# Designing a minibinder against CbbR

CbbR is a transcriptional regulator of the RuBisCO operon, here from an uncultured gammaproteobacterium. The site considered combines helical surface with β-strands and neighboring loops.

The target sequence, which may cover only part of the protein: MINYTLKQLYSFEAVVRLKSFTKASKELYITQPAVYMQIQQLTQNIGAELLSTKGKKVSPTHIGKKFYQTCLTVIAKLEQSKADIEQTLNPDSGHLEISVATTTNSFVSRVLAQFKQKYPDMTFHLEVTNRKLLLEKLTNHSSDLVIMGEPLQICR

The starting binder: SRYRAFRPEARAARRLGPDAAFLFRDERERDRFLERNKERAIAELIEEILREGEDEDFWVYARDRRQ

This is the structural model for those sequences.
């Protein structure tokens, strides 16, 4: 039976990634003693040391490195589940509207295809259109990204 | 300002020195959980578009989400 908590996993993951209890505590919005306590409880529940006590830098033990990979997988799955639920409840969540001029479509399409693999939970809509409609999208904020030739005087 | 504009020569978002690359490769899905990090994903997309199109004459206009 697993008896450790998500807080313990998040604390350990942050400490290993940031190589610092202080930076981890700031990212997690808790105190440094709290981060330390969570990792001590995690260590006790696993039955093996996860962080090295030798030397001055924060680093994982051999077992700690294996468990870190487990933490990444578990956290990623829970985050994916949360994102999927949010997208079901709010279809605009994780969605990008992208409007491009015809002349830029070829390389934008290629980049977007690669980007979808990197962010599988995001959805994208690519519209290829003319300059007049692209300028309208800038005016009415109907696209997240607009890619076109040099505009006249829209921003500096 | 409702849109921010980026051009290839400017390379508005230099991406990921060696210190940061480790975090993105393994924590991509964690960054998506933080709703504030939709902006980071957009910044990465802009950087890739600017890099792939660096020989092209175009601008990227990104909607400013800060209000």
């Amino acid at each position: 039976m697993i008896n450790y908590t998500l807080k313990q996993l998040y604390s350990f993951e942050a400490v290993v990634r940031l190589k610092s209890f202080t930076k981890a505590s700031k990212e997690l919005y808790i105190t440094q003693p709290a981060v330390y306590m969570q990792i001590q409880q995690l260590t006790q529940n696993i039955g093996a040391e996860l962080l090295s006590t030798k030397g001055k830098k924060v680093s994982p033990t051999h077992i700690g490195k294996k468990f870190y990979q487990t933490c990444l997988t578990v956290i990623a799955k829970l985050e994916q589940s949360k994102a999927d639920i949010e997208q079901t409840l709010n279809p605009d969540s994780g969605h990008l509207e992208i409007s491009v001029a015809t002349t830029t479509n070829s390389f934008v399409s290629r980049v977007l295809a690669q980007f979808k693999q990197k962010y599988p939970d995001m959805t994208f809509h690519l519209e290829v259109t003319n300059r007049k409609l692209l300028l309208e999208k800038l005016t009415n904020h109907s696209s997240d990204l607009v890619i076109m030739g040099e505009p006249l005087q829209i921003c500096r | 300002s409702r849109y921010r504009a980026f051009r290839p020569e400017a390379r508005a978002a230099r991406r990921l020195g060696p210190d940061a690359a480790f975090l993105f490769r393994d924590e991509r899905e964690r960054d998506r959980f933080l709703e504030r990090n939709k902006e980071r994903a957009i910044a990465e997309l802009i950087e890739e578009i600017l890099r792939e199109g660096e020989d092209e004459d175009f601008w990227v206009y990104a909607r400013d989400r800060r209000q």

The binder has 67 residues, so any higher number belongs to the target, and lower numbers are the binder's unless marked otherwise. All structures and effects on binding come from computer prediction, so they are plausible estimates rather than measurements.

At the start, the binder's helix 3 lies against target Val111, Phe115 and Leu145, while its strand 2 pairs through the backbone with target Asp144, Val146 and Met148. Each mutant is built on, and compared with, the best design so far, called the template.

## The rim of the interface

The first mutant assessed is Arg30Ile/Lys38Gln/Gly53Thr/Ala62Leu, and its predicted binding is weaker than the template's. In the template, loop residue Lys38 hydrogen-bonds to the backbone of target His95, Gly53 and Ala62 only graze the target, and Arg30 has no consistent contact. The mutant cannot be placed reliably, so the cause is unresolved.

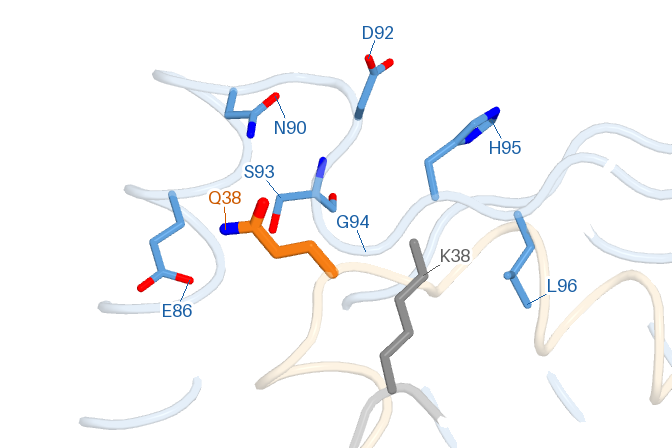
Lys38Gln near target His95 and Leu96, with the mutant laid onto the template's pose; the old side chain is gray, the new one orange and target residues blue. Throughout, dashed lines are the polar contacts of just the one model drawn; the text goes by what most predictions agree on, which may be fewer bonds.

Binding is evaluated for Tyr3Trp/Leu23Lys/Phe33Lys/Glu52Ile, which is predicted neither to help nor to hurt. The pose shifts, but Trp3 in strand 1 keeps tyrosine's contacts with target Leu138 and His141 and adds Val146. Ile52 in helix 3 still meets Phe107 and Val111, without glutamate's salt bridge to Arg110. Positions 23 and 33 stay off the interface. Gains and losses may cancel, and the template is unchanged.

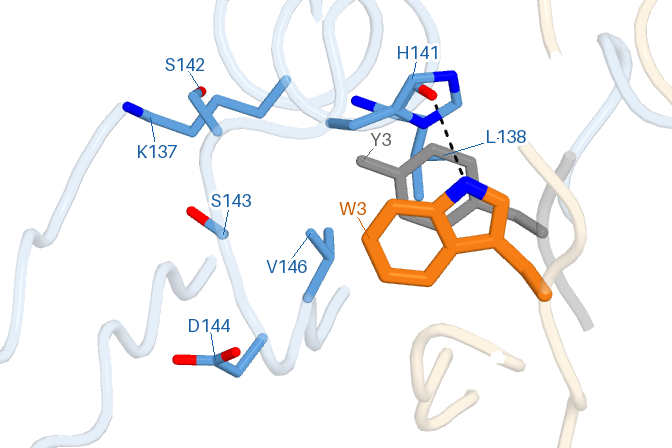
Tyr3Trp beside target Leu138, His141 and Val146.

The computed effect of Arg30Glu/Phe33Tyr on binding is neutral. Neither helix 2 position engages the target before or after, which probably explains why even a charge reversal is tolerated. The pose shifts, and the substitutions are not kept.

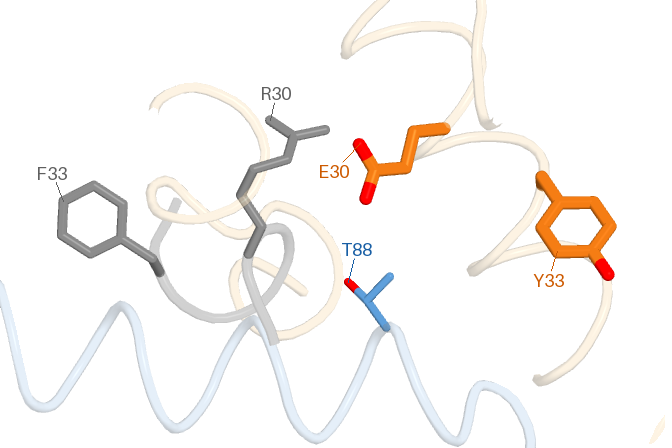
Arg30Glu and Phe33Tyr with target Thr88, the old binder laid onto the new pose.

## Helix 3 and strand 2

Next is Phe22Asp/Leu45Phe/Tyr61Arg/Ala62His, whose predicted binding is far weaker than the template's. Leu45 normally rests on target Phe115 and Leu145, and Tyr61 covers Leu138, Val146, Met148 and Pro151. Putting charge on that nonpolar patch and enlarging position 45 are both plausible costs, but no dependable pose emerges to test either idea.

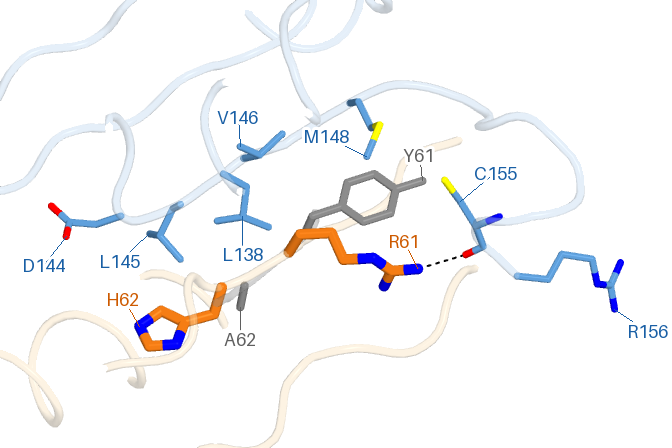
Tyr61Arg and Ala62His near target Leu138, Asp144, Leu145 and Val146.

Binding is evaluated for Leu45Trp/Gly53Tyr, which is predicted to hurt it greatly. Both substitutions put large rings on helix 3, one at the Phe115 contact and one where glycine skims target Phe107. Crowding could push the helix away, although the mutant's placement is uncertain.

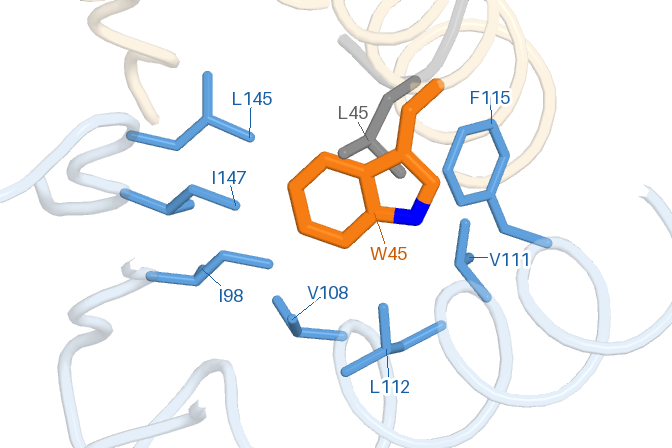
Leu45Trp among target Val111, Leu112, Phe115 and Leu145.

The predicted effect of Asp26Ser/Glu27Arg/Arg30Phe/Val60Leu is detrimental. Of these positions, only Val60 in strand 2 holds a target contact in the template, with Ile147. With no trustworthy pose, the contacts cannot explain the loss.

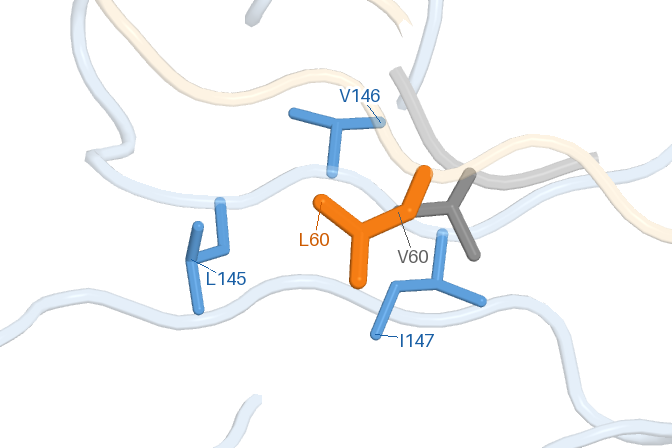
Val60Leu beside target Leu145, Val146 and Ile147.

For Glu35Arg/Leu45Tyr, modelled binding is far weaker than the template's. Glu35 in helix 2 lies near target Glu86, so arginine might be expected to relieve repulsion, yet the complex has no well-defined pose. All three mutants with a ring at position 45 fare very poorly. That suggests a space suited to leucine, though each carries other substitutions.

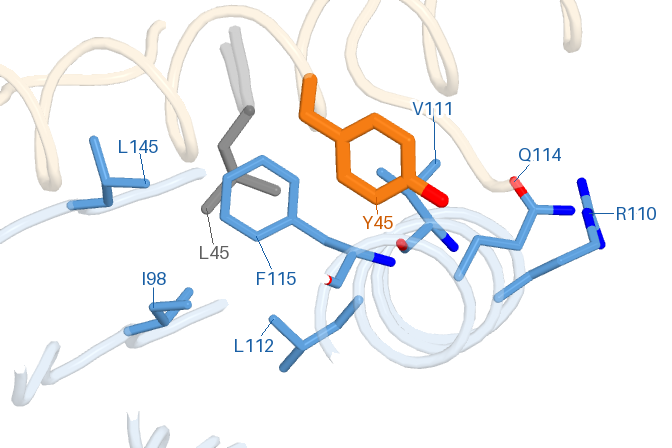
Leu45Tyr near target Val111, Phe115 and Leu145, with the mutant laid onto the template's pose.

Binding is evaluated for Glu27Trp/Ile46Glu/Glu48Lys/Arg65Ile, which is predicted to hurt it. Ile46 had rested against target Leu145, an unwelcoming neighbor for a carboxylate, and isoleucine cannot reproduce the Arg65 salt bridge to Asp144. Either could matter, but the pose is again unreliable. The starting design remains the template.

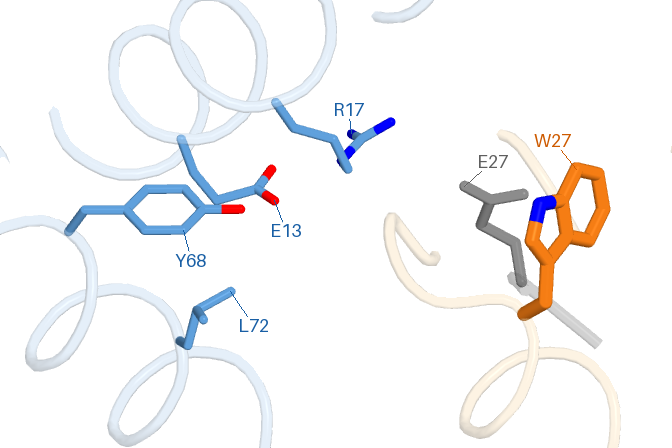
Glu27Trp with target residues Glu13, Arg17, Tyr68 and Leu72.

## The loop before helix 3, and strand 2

The computed effect of Glu39Pro/Val60Leu is favorable. Glu39 had no lasting contact, whereas Pro39 meets target Gln87 and may stiffen the loop leading into helix 3. Leu60 keeps valine's contact with Ile147. As the pose shifts, Glu44 gains Phe115 and Phe58 loses Thr104. Val60Leu also appeared in a poorer mutant, so its effect cannot be read apart from its companions. Both substitutions enter the template.

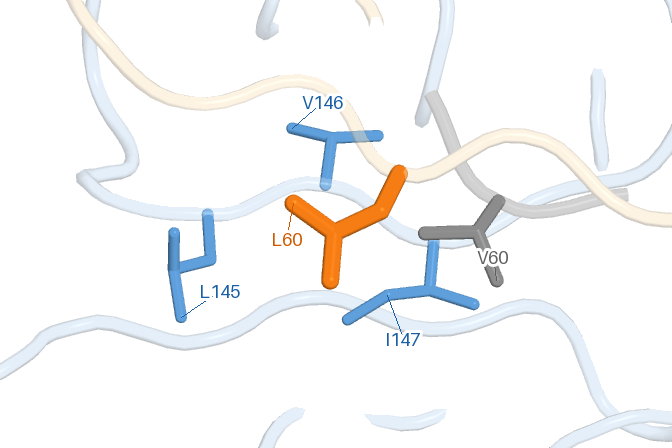
Val60Leu alongside target Leu145, Val146 and Ile147.

Now Gly17Asp/Lys38Tyr/Tyr61Phe/Ala62Val is assessed, and its predicted binding is far stronger than the template's. Lys38 has no stable contact in this template, but Tyr38 lies against target Leu96 and Asp144. Phe61 keeps Leu138 and the backbone bond to Val146, trading side-chain contacts with Val146 and Met148 for Pro151 and Ile154. Val62 packs against Leu145, which alanine only brushed, and Leu60 now reaches it too. Asp17 stays off the interface.

Fuller burial of nonpolar surface is a likely explanation, and valine also favors strand conformations. No single substitution can be credited, and all four are carried forward.

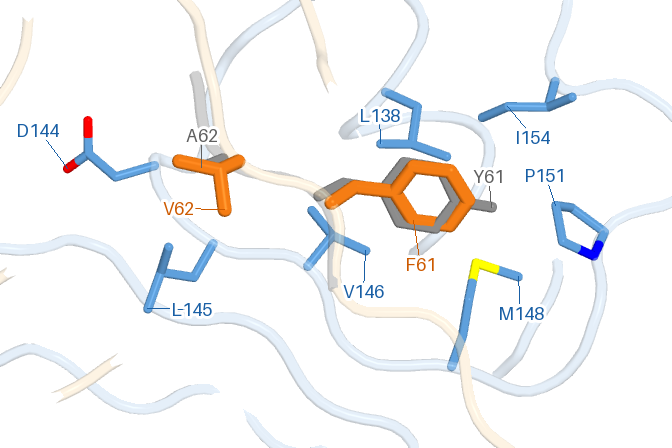
Tyr61Phe and Ala62Val with target Leu138, Leu145, Pro151 and Ile154.

## The flanking loops

Binding is evaluated for Pro18Leu/Phe58Ile, which is predicted to hurt it. Leu18 makes new contacts with target Leu135 and Leu138. However, Phe58, just before strand 2, spanned Phe107 and Ile147, and isoleucine reaches only Phe107. Phe61 also loses Ile154. The ring may be needed to bridge target helix and strand, so the mutant is set aside.

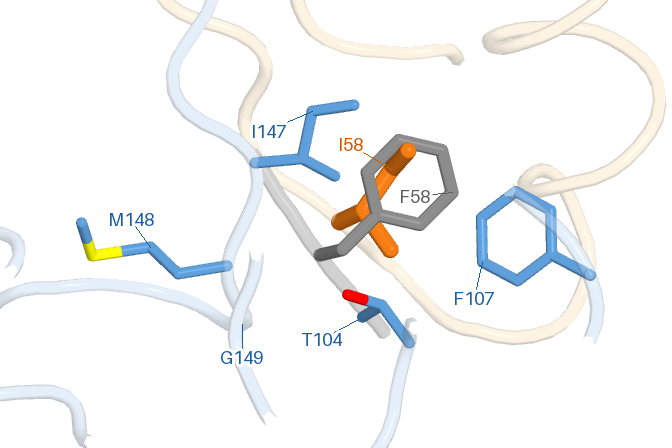
Phe58Ile near target Phe107 and Ile147.

The modelled effect of Ala20Thr/Glu56Leu is detrimental. Thr20 gains target Leu138 and Ile154, nearby binder residues form backbone bonds to the target's tail, and Leu56 touches Phe107 as glutamate did. These contacts do not account for the decline: a larger interface is not automatically a better one.

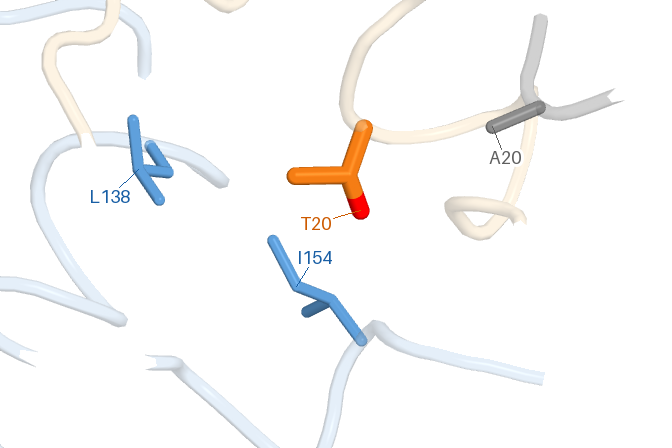
Ala20Thr beside target Leu138 and Ile154, the old binder laid onto the new pose.

For Tyr3Phe/Phe22Glu/Leu60Ile/Arg66Glu, predicted binding is weaker than the template's. Phe3 lacks the hydroxyl and loses tyrosine's hydrogen bonds to the backbone of target Lys137 and Ser143. Glu22 gives up Ile154, Ile60 gives up Leu145, and Glu66 forfeits arginine's salt bridge to Asp84. A new bridge from Arg14 to Glu150 apparently cannot compensate.

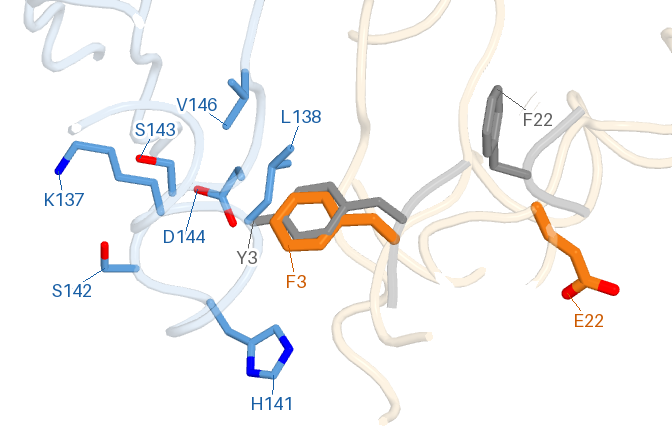
Tyr3Phe and Phe22Glu, shown with target Lys137, Leu138, His141 and Ser143.

## Helix 3 and the two ends of strand 2

Binding is evaluated for Pro39Tyr/Glu48Phe, which is predicted to hurt it severely. Phe48 meets target Val111, Gln114 and Phe115, where glutamate made only glancing contact. But Tyr39 keeps Gln87 without proline's contact to Met122, and neighboring Tyr38 loses Leu96. Proline may be holding this loop in its packing arrangement.

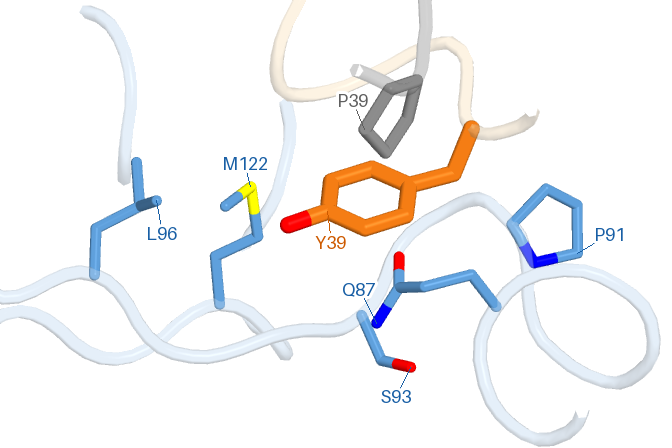
Pro39Tyr near target Gln87, Leu96 and Met122.

The computed effect of Ile42Leu/Arg63Thr is strongly detrimental. Leu42 in helix 3 keeps target Leu96 but exchanges Met122 for Leu145. Thr63 preserves strand pairing with Asp144 and finds Leu138 and the Ser143 backbone, yet loses arginine's salt bridge to Asp144 and its contact with His141. Tyr3 also loses His141 and its hydrogen bonds, suggesting that Arg63 helps organize this corner.

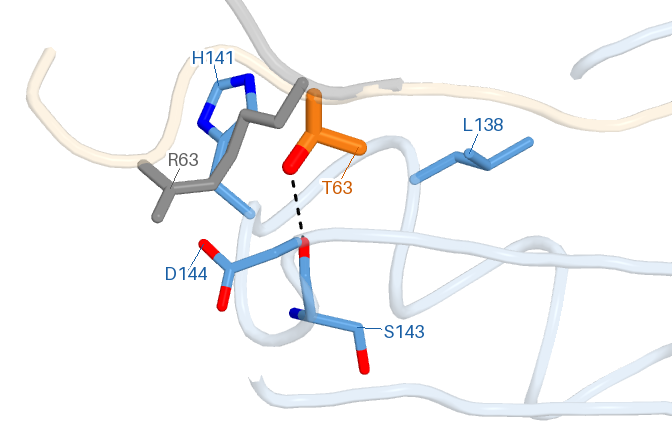
Arg63Thr among target Leu138, His141, Ser143 and Asp144.

With Tyr38Asn/Ile49Phe/Arg63Phe/Arg66Glu, predicted binding is far weaker than the template's. Asn38 leaves target Leu96 and Asp144 for Asp92 and Ser93, and Pro39 loses its contacts. Phe49 adds Val108 and Leu112 to isoleucine's Val111 and Ile147, but positions 63 and 66 lose their salt bridges to Asp144 and Asp84. The extra packing seems unable to offset these losses.

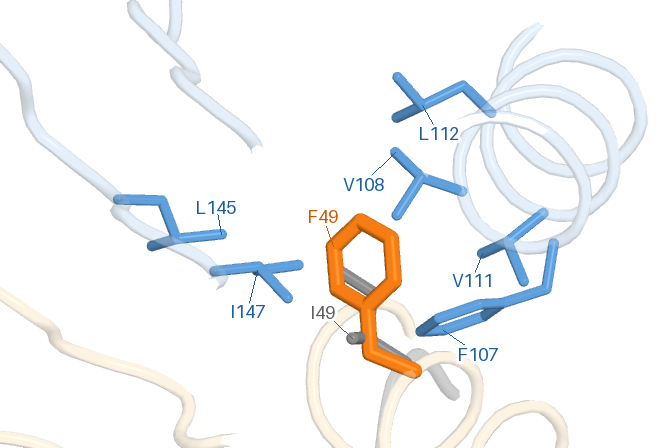
Ile49Phe among target Val108, Val111, Leu112 and Ile147.

Binding is evaluated for Glu48Asp/Phe58Tyr, which is predicted to leave it about the same. Position 48 remains marginal, and Tyr58 spans target Phe107 and Ile147 as phenylalanine does, consistent with the ring being what matters. The template stays.

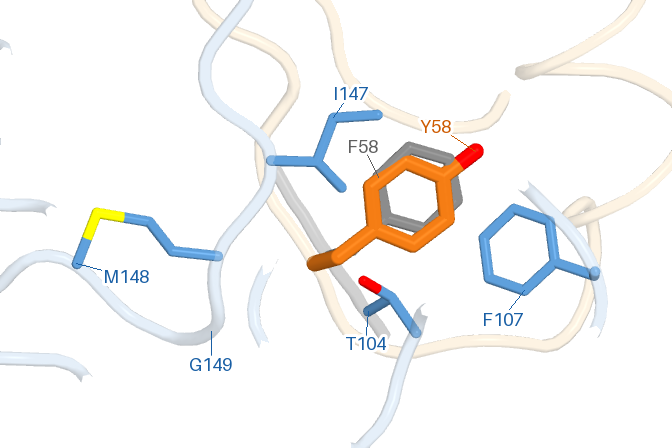
Phe58Tyr beside target Phe107 and Ile147.

The predicted effect of Ile49Leu/Asp57Ala/Phe58Tyr/Arg65Tyr is detrimental. Leu49 keeps isoleucine's contacts and adds target Val108, position 57 remains peripheral, and Tyr58 was tolerated before. Suspicion falls on Tyr65, which loses arginine's salt bridge to Asp144 and hydrogen bond to the His95 backbone. Tyr38 also slips off Leu96.

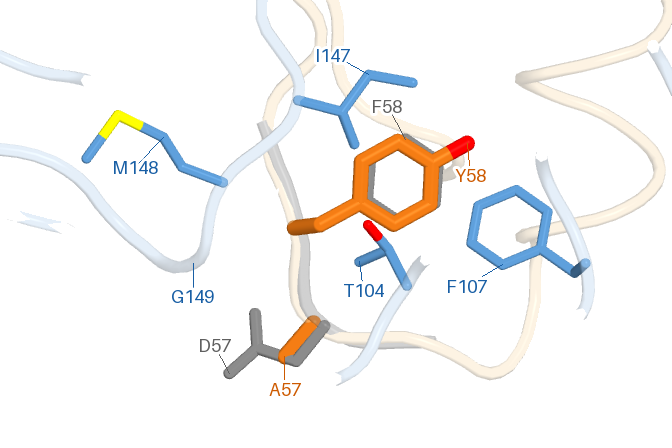
Phe58Tyr and Asp57Ala near target Phe107, Ile147 and Gly149.

When Tyr38His/Ala41Met is assessed, its modelled binding is far weaker than the template's. His38 holds neither of tyrosine's contacts, with target Leu96 and Asp144. Met41 adds Asp92 and Met122 to alanine's Phe115 and Tyr119, while Pro39 loses Met122. The longer side chain may displace the loop, or the smaller ring may fail to anchor it.

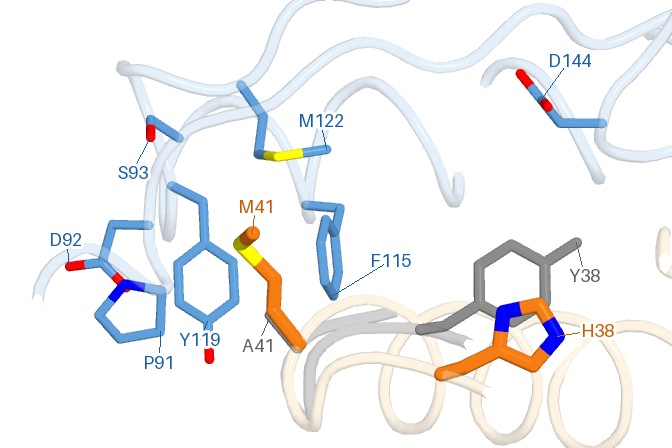
Ala41Met and Tyr38His with target Phe115, Tyr119, Met122 and Asp144.

## The whole interface

The best design carries Gly17Asp/Lys38Tyr/Glu39Pro/Val60Leu/Tyr61Phe/Ala62Val. Its interface is confidently modelled, and it is predicted to bind far better than the starting design.

Its sequence: SRYRAFRPEARAARRLDPDAAFLFRDERERDRFLERNYPRAIAELIEEILREGEDEDFWLFVRDRRQ

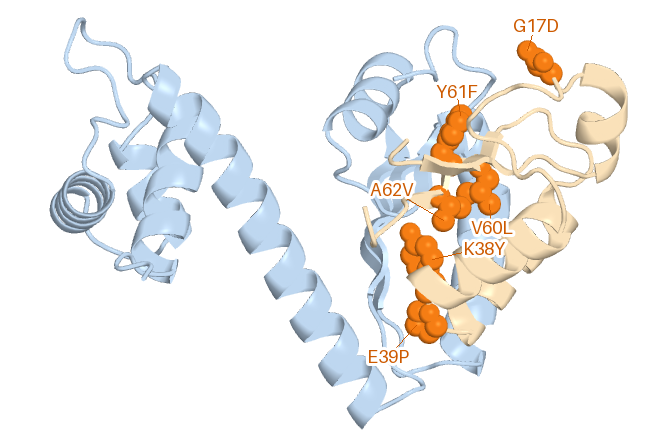
The final complex, with the target pale blue, the binder pale orange and side chains that differ from the start as orange spheres.

The predictions favor a binder strand paired with target Asp144, Val146 and Met148 and bearing nonpolar side chains: Leu60 and Val62 over Leu145, and Phe61 against Leu138, Pro151 and Ile154. Beside it, helix 3 does best with small Ala41 and aliphatic Ile42, Leu45 and Ile49, covering target Leu96, Val111 and Phe115. Position 58 suits phenylalanine or tyrosine between Phe107 and Ile147, while Tyr38 and Pro39 seat the loop against Leu96 and Met122.

At the rim, the predictions favor Arg63 and Arg65 facing target Asp144, Arg66 facing Asp84, and a hydrogen-bonding aromatic at position 3. These preferences are inferred from combined substitutions. On that evidence, avoid rings at position 45, charges on the nonpolar core, removal of those arginines, and added contacts that come at the expense of the loop at positions 38 and 39.